The target was a bacterial pyridoxamine 5'-phosphate oxidase N-terminal domain-containing protein.

Target sequence: MSETVKKCLETEGKTSMLATSDKSGKVNVAMFGSLMLVDDSSVLVMLGDNRSFSNLKENPQAACIITLPGKGGMATQGCRLYMKVRTIQEEGEKFKEVKEKIRAKIGGGADMLMHLVMFDIVEARPILDLGQGI

Starting minibinder sequence: MSEEERELEEAFGRAVAYARILLAAAPDLGKLGEIIRRVVEEAFDDLARIADGEEEPTLREFLAAVRKHEFQLRFLVDDAVTDPPLRRR

Structure prediction before any mutation:
């Protein structure tokens, strides 16, 4: 995993947006704050019963754009991640562990989080992709 | 008005705005709506407790508490309102 992707996932104050679609290709875009690095090739998010999760049940493909605070404009730092659902967990030891980690950050709102979605990272791209790689 | 007082008014104003959005959406969200109402109520109960406690908080301390709840309420708006599961009516 590139240092740029790791920086994007670990930076306080990042803005993250998740793109999903249903089986017919109808798209959805929403903001999320709980995207987390798992290892060199995978990330996770916890979702409630929302349109993004409904889409992921029908279509495992997702994309994410992450932007970092800073200079802005042409100097905007961040990355784009193209991802595919690997697993969805709604109970168990891992589910409980992650949910409690998030509860420590956001409080009682964590009670709305019902699905632990693990993604494989299929591709990463820079915000401004001139072919330079990431 | 001091810079800290302005920051407090802005943060508190945003927390109230998020709470109003959440409470307007809650009736249409079933069990999720019950969670939303509880979280909103607990946030403002906590701020009231801090403001009315035996030891009066500094402006900076109260601002920090307001910003914490502002962040937590915004998280709910993002997840429950900007990406809702269904339109019931």
């Amino acid at each position: 995993m590139s240092e740029t992707v790791k920086k994007c996932l670990e930076t306080e104050g990042k803005t993250s947006m998740l793109a999903t679609s249903d089986k017919s290709g109808k798209v959805n875009v929403a903001m999320f704050g709980s995207l987390m690095l798992v290892d060199d090739s995978s990330v996770l998010v916890m979702l409630g019963d929302n349109r993004s999760f409904s889409n992921l049940k029908e279509n495992p493909q997702a994309a994410c754009i992450i932007t970092l605070p800073g200079k802005g404009g042409m100097a905007t730092q961040g990355c784009r991640l193209y991802m595919k659902v690997r697993t969805i967990q709604e109970e168990g030891e891992k589910f409980k562990e992650v949910k409690e980690k998030i509860r420590a950050k956001i409080g009682g709102g964590a009670d709305m989080l019902m699905h632990l979605v693990m993604f494989d990272i299929v591709e990463a791209r820079p915000i401004l992709d001139l072919g330079q790689g990431i | 008005m001091s810079e800290e007082e302005r920051e407090l008014e802005e943060a508190f104003g945003r927390a109230v705005a998020y709470a109003r959005i959440l409470l307007a959406a809650a009736p249409d969200l079933g069990k999720l709506g019950e969670i939303i109402r509880r979280v909103v109520e607990e946030a403002f109960d906590d701020l009231a407790r801090i403001a009315d406690g035996e030891e009066e908080p500094t402006l900076r301390e109260f601002l920090a508490a307001v910003r914490k709840h502002e962040f937590q309420l915004r998280f709910l708006v993002d997840d429950a309102v900007t990406d809702p599961p269904l339109r019931r009516r």

All structures and effects on binding described here were computed, and none was measured.

The mutant Ile35Val+Val39Ala+Ala80Gln+Pro85Gly was predicted to weaken binding relative to the starting design, the initial reference. In binder helix 2, Ile35 and Val39 had rested against target Asp111 and Gly108, while Ala80 in helix 3 met target Met112 and Pro85 in the following loop met target Asp49. The mutant could not be placed reliably. Shorter side chains and a looser loop may both have contributed, but no swap was isolated.

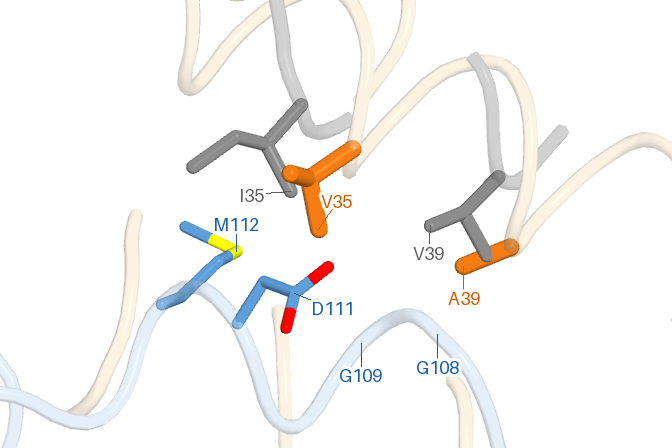
Ile35Val and Val39Ala near target Gly108, Asp111 and Met112, with old side chains in gray, new ones in orange and target residues in blue. In every panel, a dashed line is a polar contact in that particular model; a bond that most other predictions lack is treated as absent in the text.

Arg38Tyr+Gln72Met+Leu76Thr+Pro85Arg was also inferior by the score. Binder Arg38 had formed a salt bridge with target Asp111, which a neutral tyrosine cannot replace. On the target, Gln72 had contacted Ile106, Leu76 had covered Gly109 and Met112, and Pro85 had met Asp49. With no dependable model of the complex, the lost charge pair was only one possible cause.

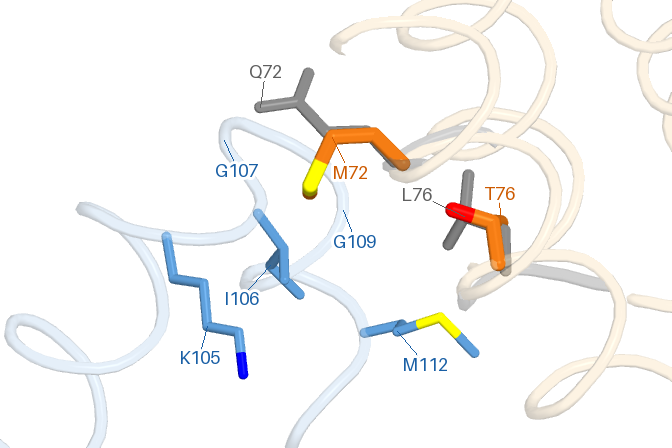
Gln72Met and Leu76Thr, laid onto the earlier design's pose, near target Ile106, Gly109 and Met112.

Phe71Arg+Phe75Gln+Leu76Met+Asp79Asn was less likely to bind, by the model. These helix 3 positions had faced target Lys105 (from Phe71), Gly33 and Ile106 (from Phe75), and Met112 (from Leu76 and Asp79). The mutant's placement was uncertain. Exchanging two aromatic rings for polar groups probably cost hydrophobic packing, and the arginine may have been repelled by target Lys105.

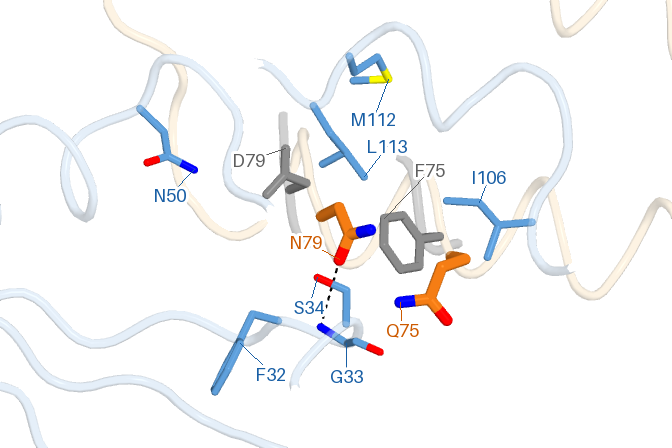
Asp79Asn and Phe75Gln near target Gly33, Ile106, Met112 and Leu113.

Pro85His alone was computed to be unfavorable. The binder's proline had lain against target Asp49, and no convincing binding mode emerged with histidine. Because proline restricts the backbone, it may have helped to shape the loop for this site.

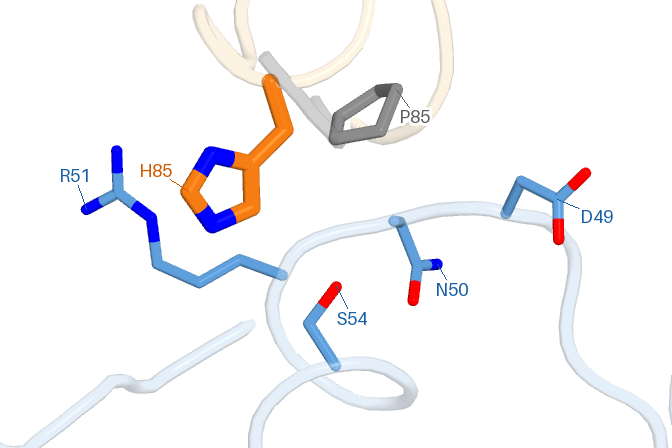
Pro85His near target Asp49, Asn50 and Arg51.

Leu76Ala was predicted to strengthen binding and became the reference. The leucine in binder helix 3 had pressed on target Gly109 and Met112, whereas alanine only grazed Met112. Further along the binder, Leu86 gained contact with target Arg51. Since a glycine leaves the target's helical backbone exposed, a small side chain opposite it may have let the two proteins settle together more comfortably.

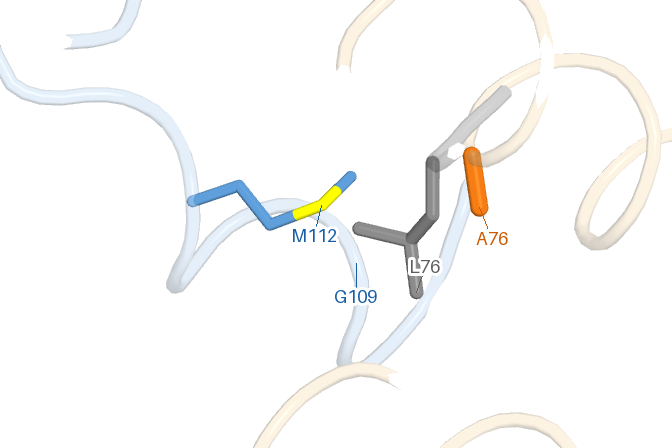
Leu76Ala beside target Gly109 and Met112.

Phe75Ser+Arg89Lys was predicted to diminish binding sharply, and gave no credible complex. In the new reference, binder Phe75 lay among target Gly33, Ser34, Ile106 and Leu113, a partly hydrophobic site that a small polar serine could not fill. The terminal Arg89 had no persistent partner on the target, so loss of the ring was the likelier cause, although it was not tested separately.

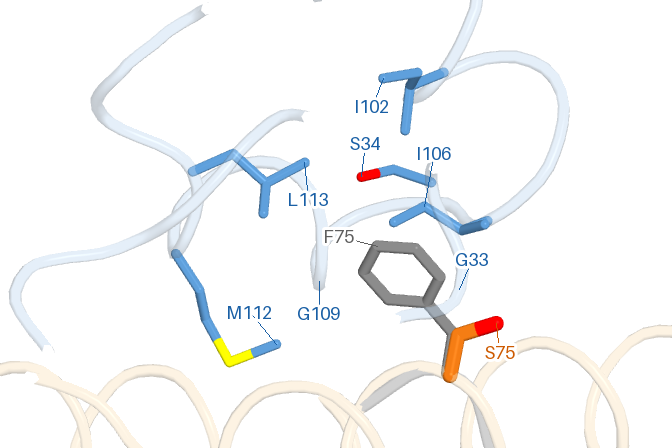
Phe75Ser, laid onto the earlier design's pose, near target Gly33, Ser34, Ile106 and Leu113.

Asp79Glu left predicted binding essentially unchanged and was not kept. Both acids, projecting from binder helix 3, hydrogen-bonded to the backbone of target Gly33. The longer glutamate traded contact with target Phe32 for contact with Leu113, apparently an even exchange.

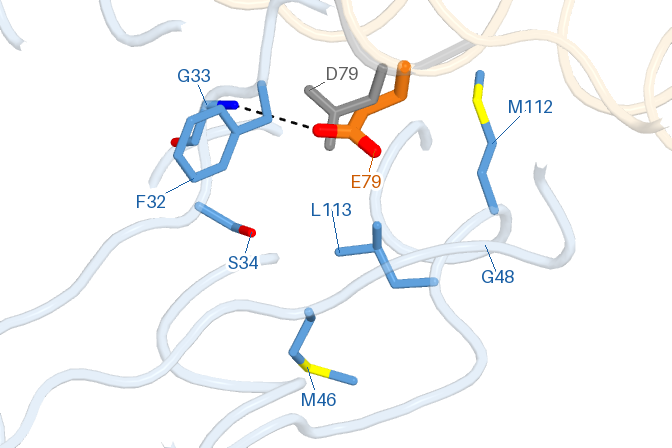
Asp79Glu near target Phe32, Gly33 and Leu113.

Asp83Glu was inferior to the reference by the score. From the binder loop, Asp83 had hydrogen-bonded to target Asn28, Asn50 and Ser52, including the Ser52 backbone, and had nestled against Ala30 and Arg51. The glutamate mutant found no reliable position on the target. As the charge was conserved, the extra methylene probably pushed the carboxylate beyond a closely spaced set of partners.

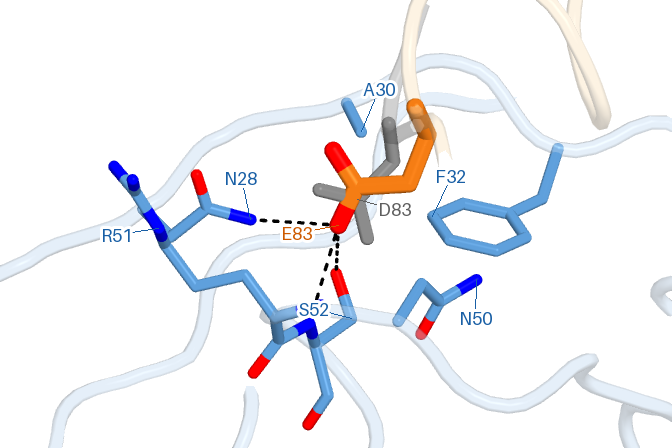
Asp83Glu near target Asn28, Ala30, Asn50, Arg51 and Ser52.

With Phe71Val, the binder was much less likely to bind, by the model, and its orientation became uncertain. Binder Phe71 had only brushed target Glu12, Lys105 and Ile106, so its contacts did not explain so large an effect. Valine's branched side chain is poorly suited to helices and might have disturbed helix 3 itself.

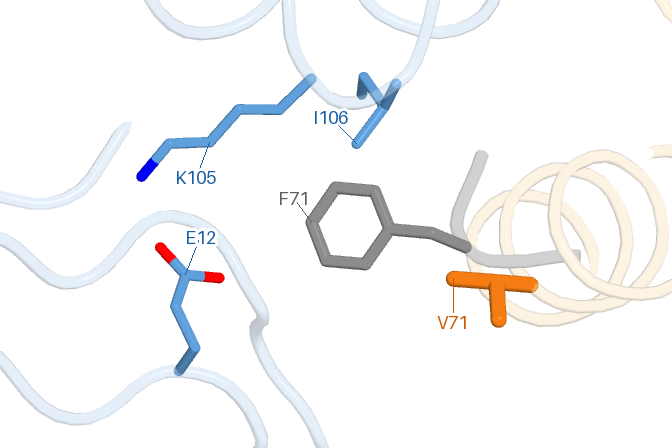
Phe71Val near target Glu12, Lys105 and Ile106.

Val39Ile+Asp79Asn was predicted to weaken binding. In binder helix 2, isoleucine extended the valine's contact with target Gly108 to Gly109 and Met112. Asn79, however, lost the aspartate's hydrogen bond to the target Gly33 backbone and its contact with Phe32, and merely skimmed target Asn50, Met112 and Leu113. Binder Ala80 parted from target Met112, while binder Leu86 reached target Ser54. Crowding at position 39 or the missing carboxylate could have been responsible.

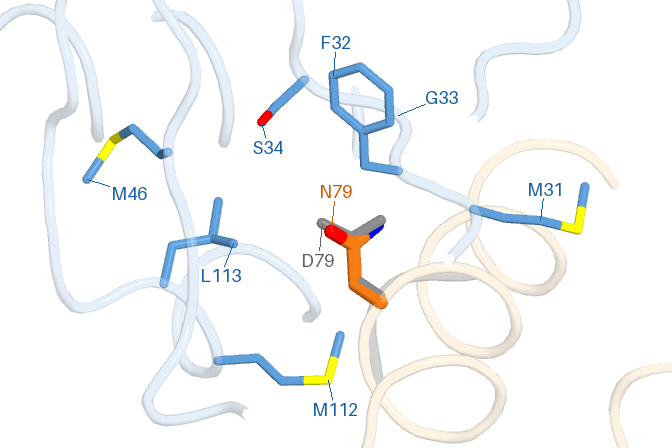
Asp79Asn near target Phe32, Gly33, Met112 and Leu113.

Leu32Asn was computed to be favorable and was carried into the reference. This residue of binder helix 2 touched target Met112 both before and after the swap, so the contact did not require a hydrophobic side chain. Elsewhere, binder Gln72 gained contact with target Gly107, and binder Asp79 lost its hydrogen bond to the target Gly33 backbone. These shifts did not clearly account for the improvement.

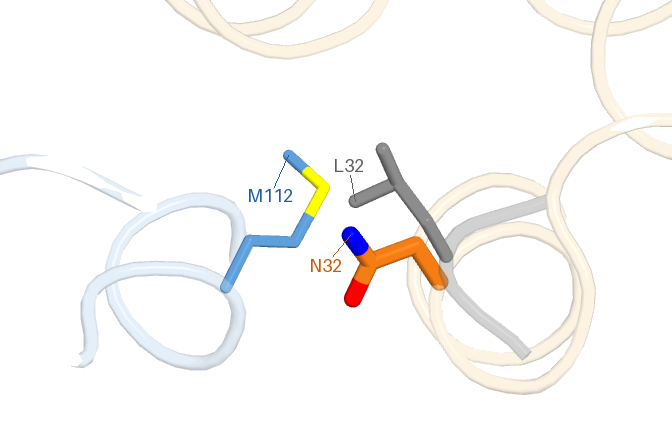
Leu32Asn beside target Met112.

Asp83Asn was predicted to diminish binding. The amide preserved the loop residue's hydrogen bonds to target Asn28 and Ser52 and its packing on Ala30 and Asn50, but lost the bonds to the backbone of target Arg51 and Ser52. Binder Pro84 took over the backbone pairing with Arg51. Binder Arg74 gained contact with target Met31, and binder Gln72 left target Gly107. Asparagine thus fitted the site, though in this background it seemed to anchor the loop less well.

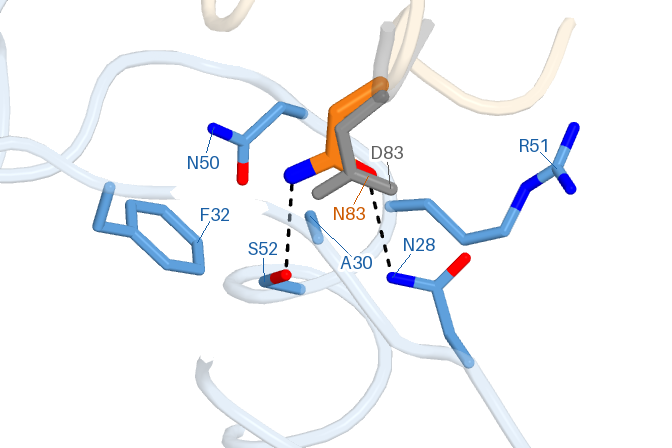
Asp83Asn near target Asn28, Ala30, Asn50, Arg51 and Ser52.

Arg74Ala+Pro85Asp was far inferior by the score. Arg74 in binder helix 3 had lightly touched target Thr15 and Met31, and alanine made no lasting contact. In the loop, Pro85 had rested on target Asn50; the aspartate instead lay against target Asp49 and formed a backbone hydrogen bond with it, bringing two negative charges together. Binder Gln72 also lost target Gly107. Charge repulsion was a plausible cause, though the swaps were not separated.

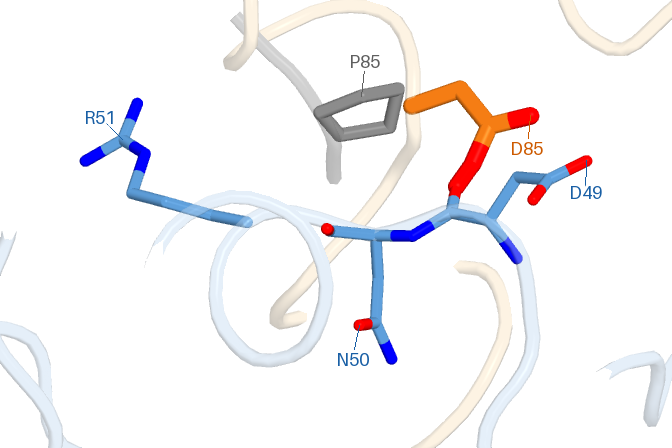
Pro85Asp near target Asp49, Asn50 and Arg51.

The model rated Asn32Ile+Ile35Tyr+Gln72Val+Phe75Trp much less likely to bind and could not settle on a complex. Binder Asn32 and Ile35 had flanked target Met112, with Ile35 also meeting Asp111. Binder Gln72 had hydrogen-bonded to the target Lys105 backbone and lain along Ile106 and Gly107, while binder Phe75 contacted target Gly33, Ile106 and Leu113. A valine side chain cannot supply that hydrogen bond, and the larger rings may have overfilled their sites.

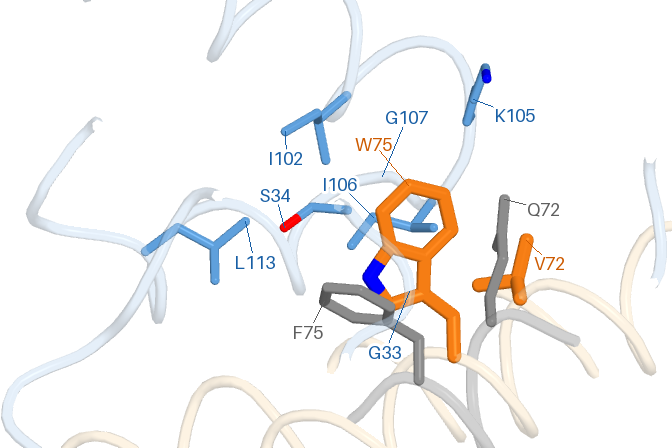
Phe75Trp and Gln72Val near target Gly33, Lys105, Ile106 and Leu113.

Pro84Ala made no appreciable difference to computed binding, and the reference was retained. The loop proline had been in marginal contact with target Asn50 and Arg51, whereas alanine hydrogen-bonded to Arg51 through its backbone. Binder Asp79 also gained bonds to target Asn50 and the Gly48 backbone. Added loop flexibility may have offset these gains.

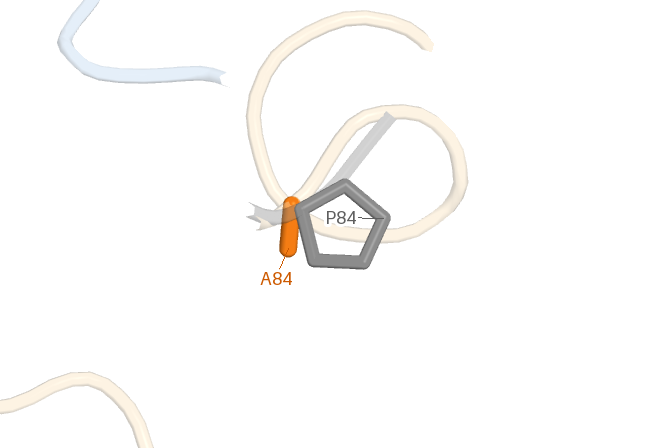
Pro84Ala, with no target residue close enough to be drawn.

Asp79Glu+Leu86Pro was predicted to boost binding and became the reference. Binder Asp79 had by then been only loosely in touch with target Phe32, Asn50 and Leu113. Glutamate hydrogen-bonded to target Asn50 and the Gly48 backbone and leaned on Met112 and Leu113. Binder Pro86 kept the leucine's contact with target Arg51 and added Ser54, while binder Gln72 lost target Gly107. Longer reach and a stiffer loop may both have helped. Asp79Glu alone had been neutral in an earlier background, so the credit could not be assigned.

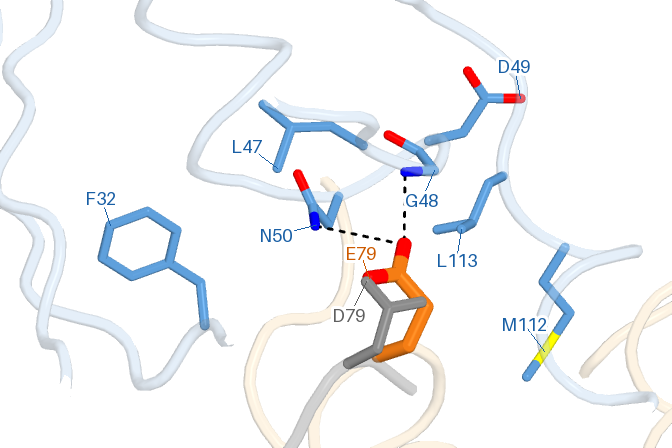
Asp79Glu near target Gly48, Asn50, Met112 and Leu113.

Asn32Tyr+Phe71Gln+Asp78Glu+Pro85Ala was computed to be unfavorable, despite several new interactions. Binder Tyr32 stayed against target Met112 and hydrogen-bonded to the backbone of that residue and of Asp49. Binder Lys31 formed a salt bridge with target Asp49, binder Phe75 reached target Gly109, and binder Ala85 sat more firmly on target Asn50 than proline had.

Against this, binder Gln71 lost the phenylalanine's packing on target Ile106, and binder Glu78 held target Met31 more loosely than aspartate had. Binder Ile36 left target Met112, and hydrogen bonds disappeared from binder Gln72 to the target Lys105 backbone and from binder Glu79 to target Asn50. The losses, mostly along helix 3, apparently outweighed the gains.

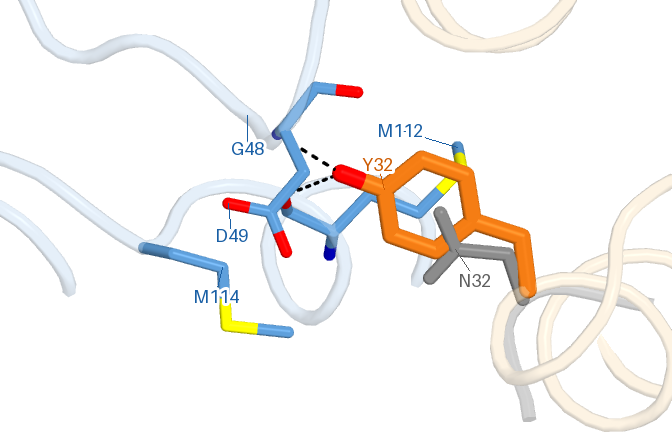
Asn32Tyr near target Gly48, Asp49, Met112 and Met114.

Asp45Ala+Arg74Lys+Ala80Thr+Asp83Asn was superior by the score, and all four swaps were kept. Binder position 45 in helix 2 remained out of steady contact, Lys74 grazed target Met31 as arginine had, and Thr80 maintained the contact with target Met112. Binder Asn83 retained hydrogen bonds to target Asn28 and Ser52 and, this time, the backbone pairing with Arg51, although it lost packing on Arg51 and the bond to the Ser52 backbone. Binder Glu79 drew away from target Met112 and Leu113. The contacts offered no clear reason for the gain. Asp83Asn had been unfavorable alone, so either its effect depended on context or the other swaps compensated.

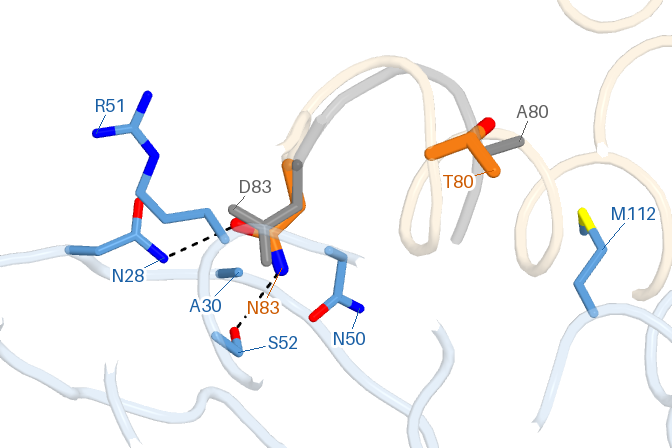
Asp83Asn and Ala80Thr near target Asn28, Asn50, Arg51, Ser52 and Met112.

This mutant was the best design overall, far superior to the start by the score, and its interface was modelled with confidence. It carried Leu32Asn+Asp45Ala+Arg74Lys+Leu76Ala+Asp79Glu+Ala80Thr+Asp83Asn+Leu86Pro.

Final sequence: MSEEERELEEAFGRAVAYARILLAAAPDLGKNGEIIRRVVEEAFADLARIADGEEEPTLREFLAAVRKHEFQLKFAVDETVTNPPPRRR

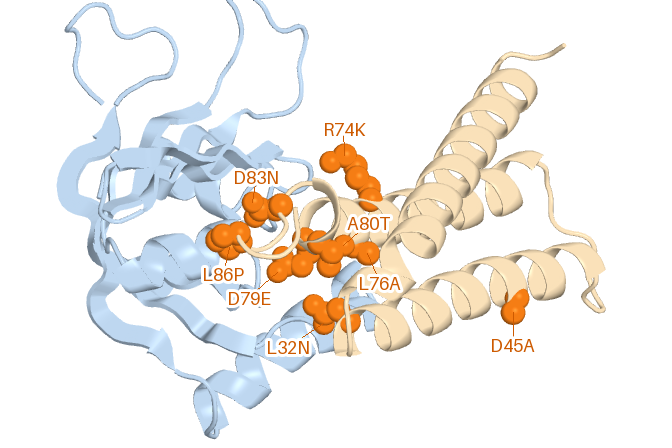
The whole final complex, with the target in pale blue, the binder in pale orange and side chains that differ from the start as orange spheres.

Taken together, the predictions favored a binder that covered the target from Lys105 to Leu113 with closely fitted side chains. Binder helix 3 supplied Phe71 and Phe75 against target Lys105, Ile106 and Leu113, Gln72 for a hydrogen bond to the target Lys105 backbone, and a small alanine at position 76. Binder Asn32, Ile35, Ile36 and Thr80 surrounded target Met112, Val39 faced target Gly108, and Arg38 paired with target Asp111, though several of these were never varied alone.

At the target's polar patch, the predictions favored binder Glu79 reaching target Gly48 and Asn50, a short aspartate or, depending on context, asparagine at binder position 83 bonding to target Asn28 and Ser52, and prolines at binder positions 85 and 86. They argued against replacing either phenylalanine or Pro85, lengthening residue 83, or placing an acid beside target Asp49. Additional contacts did not by themselves improve predicted binding.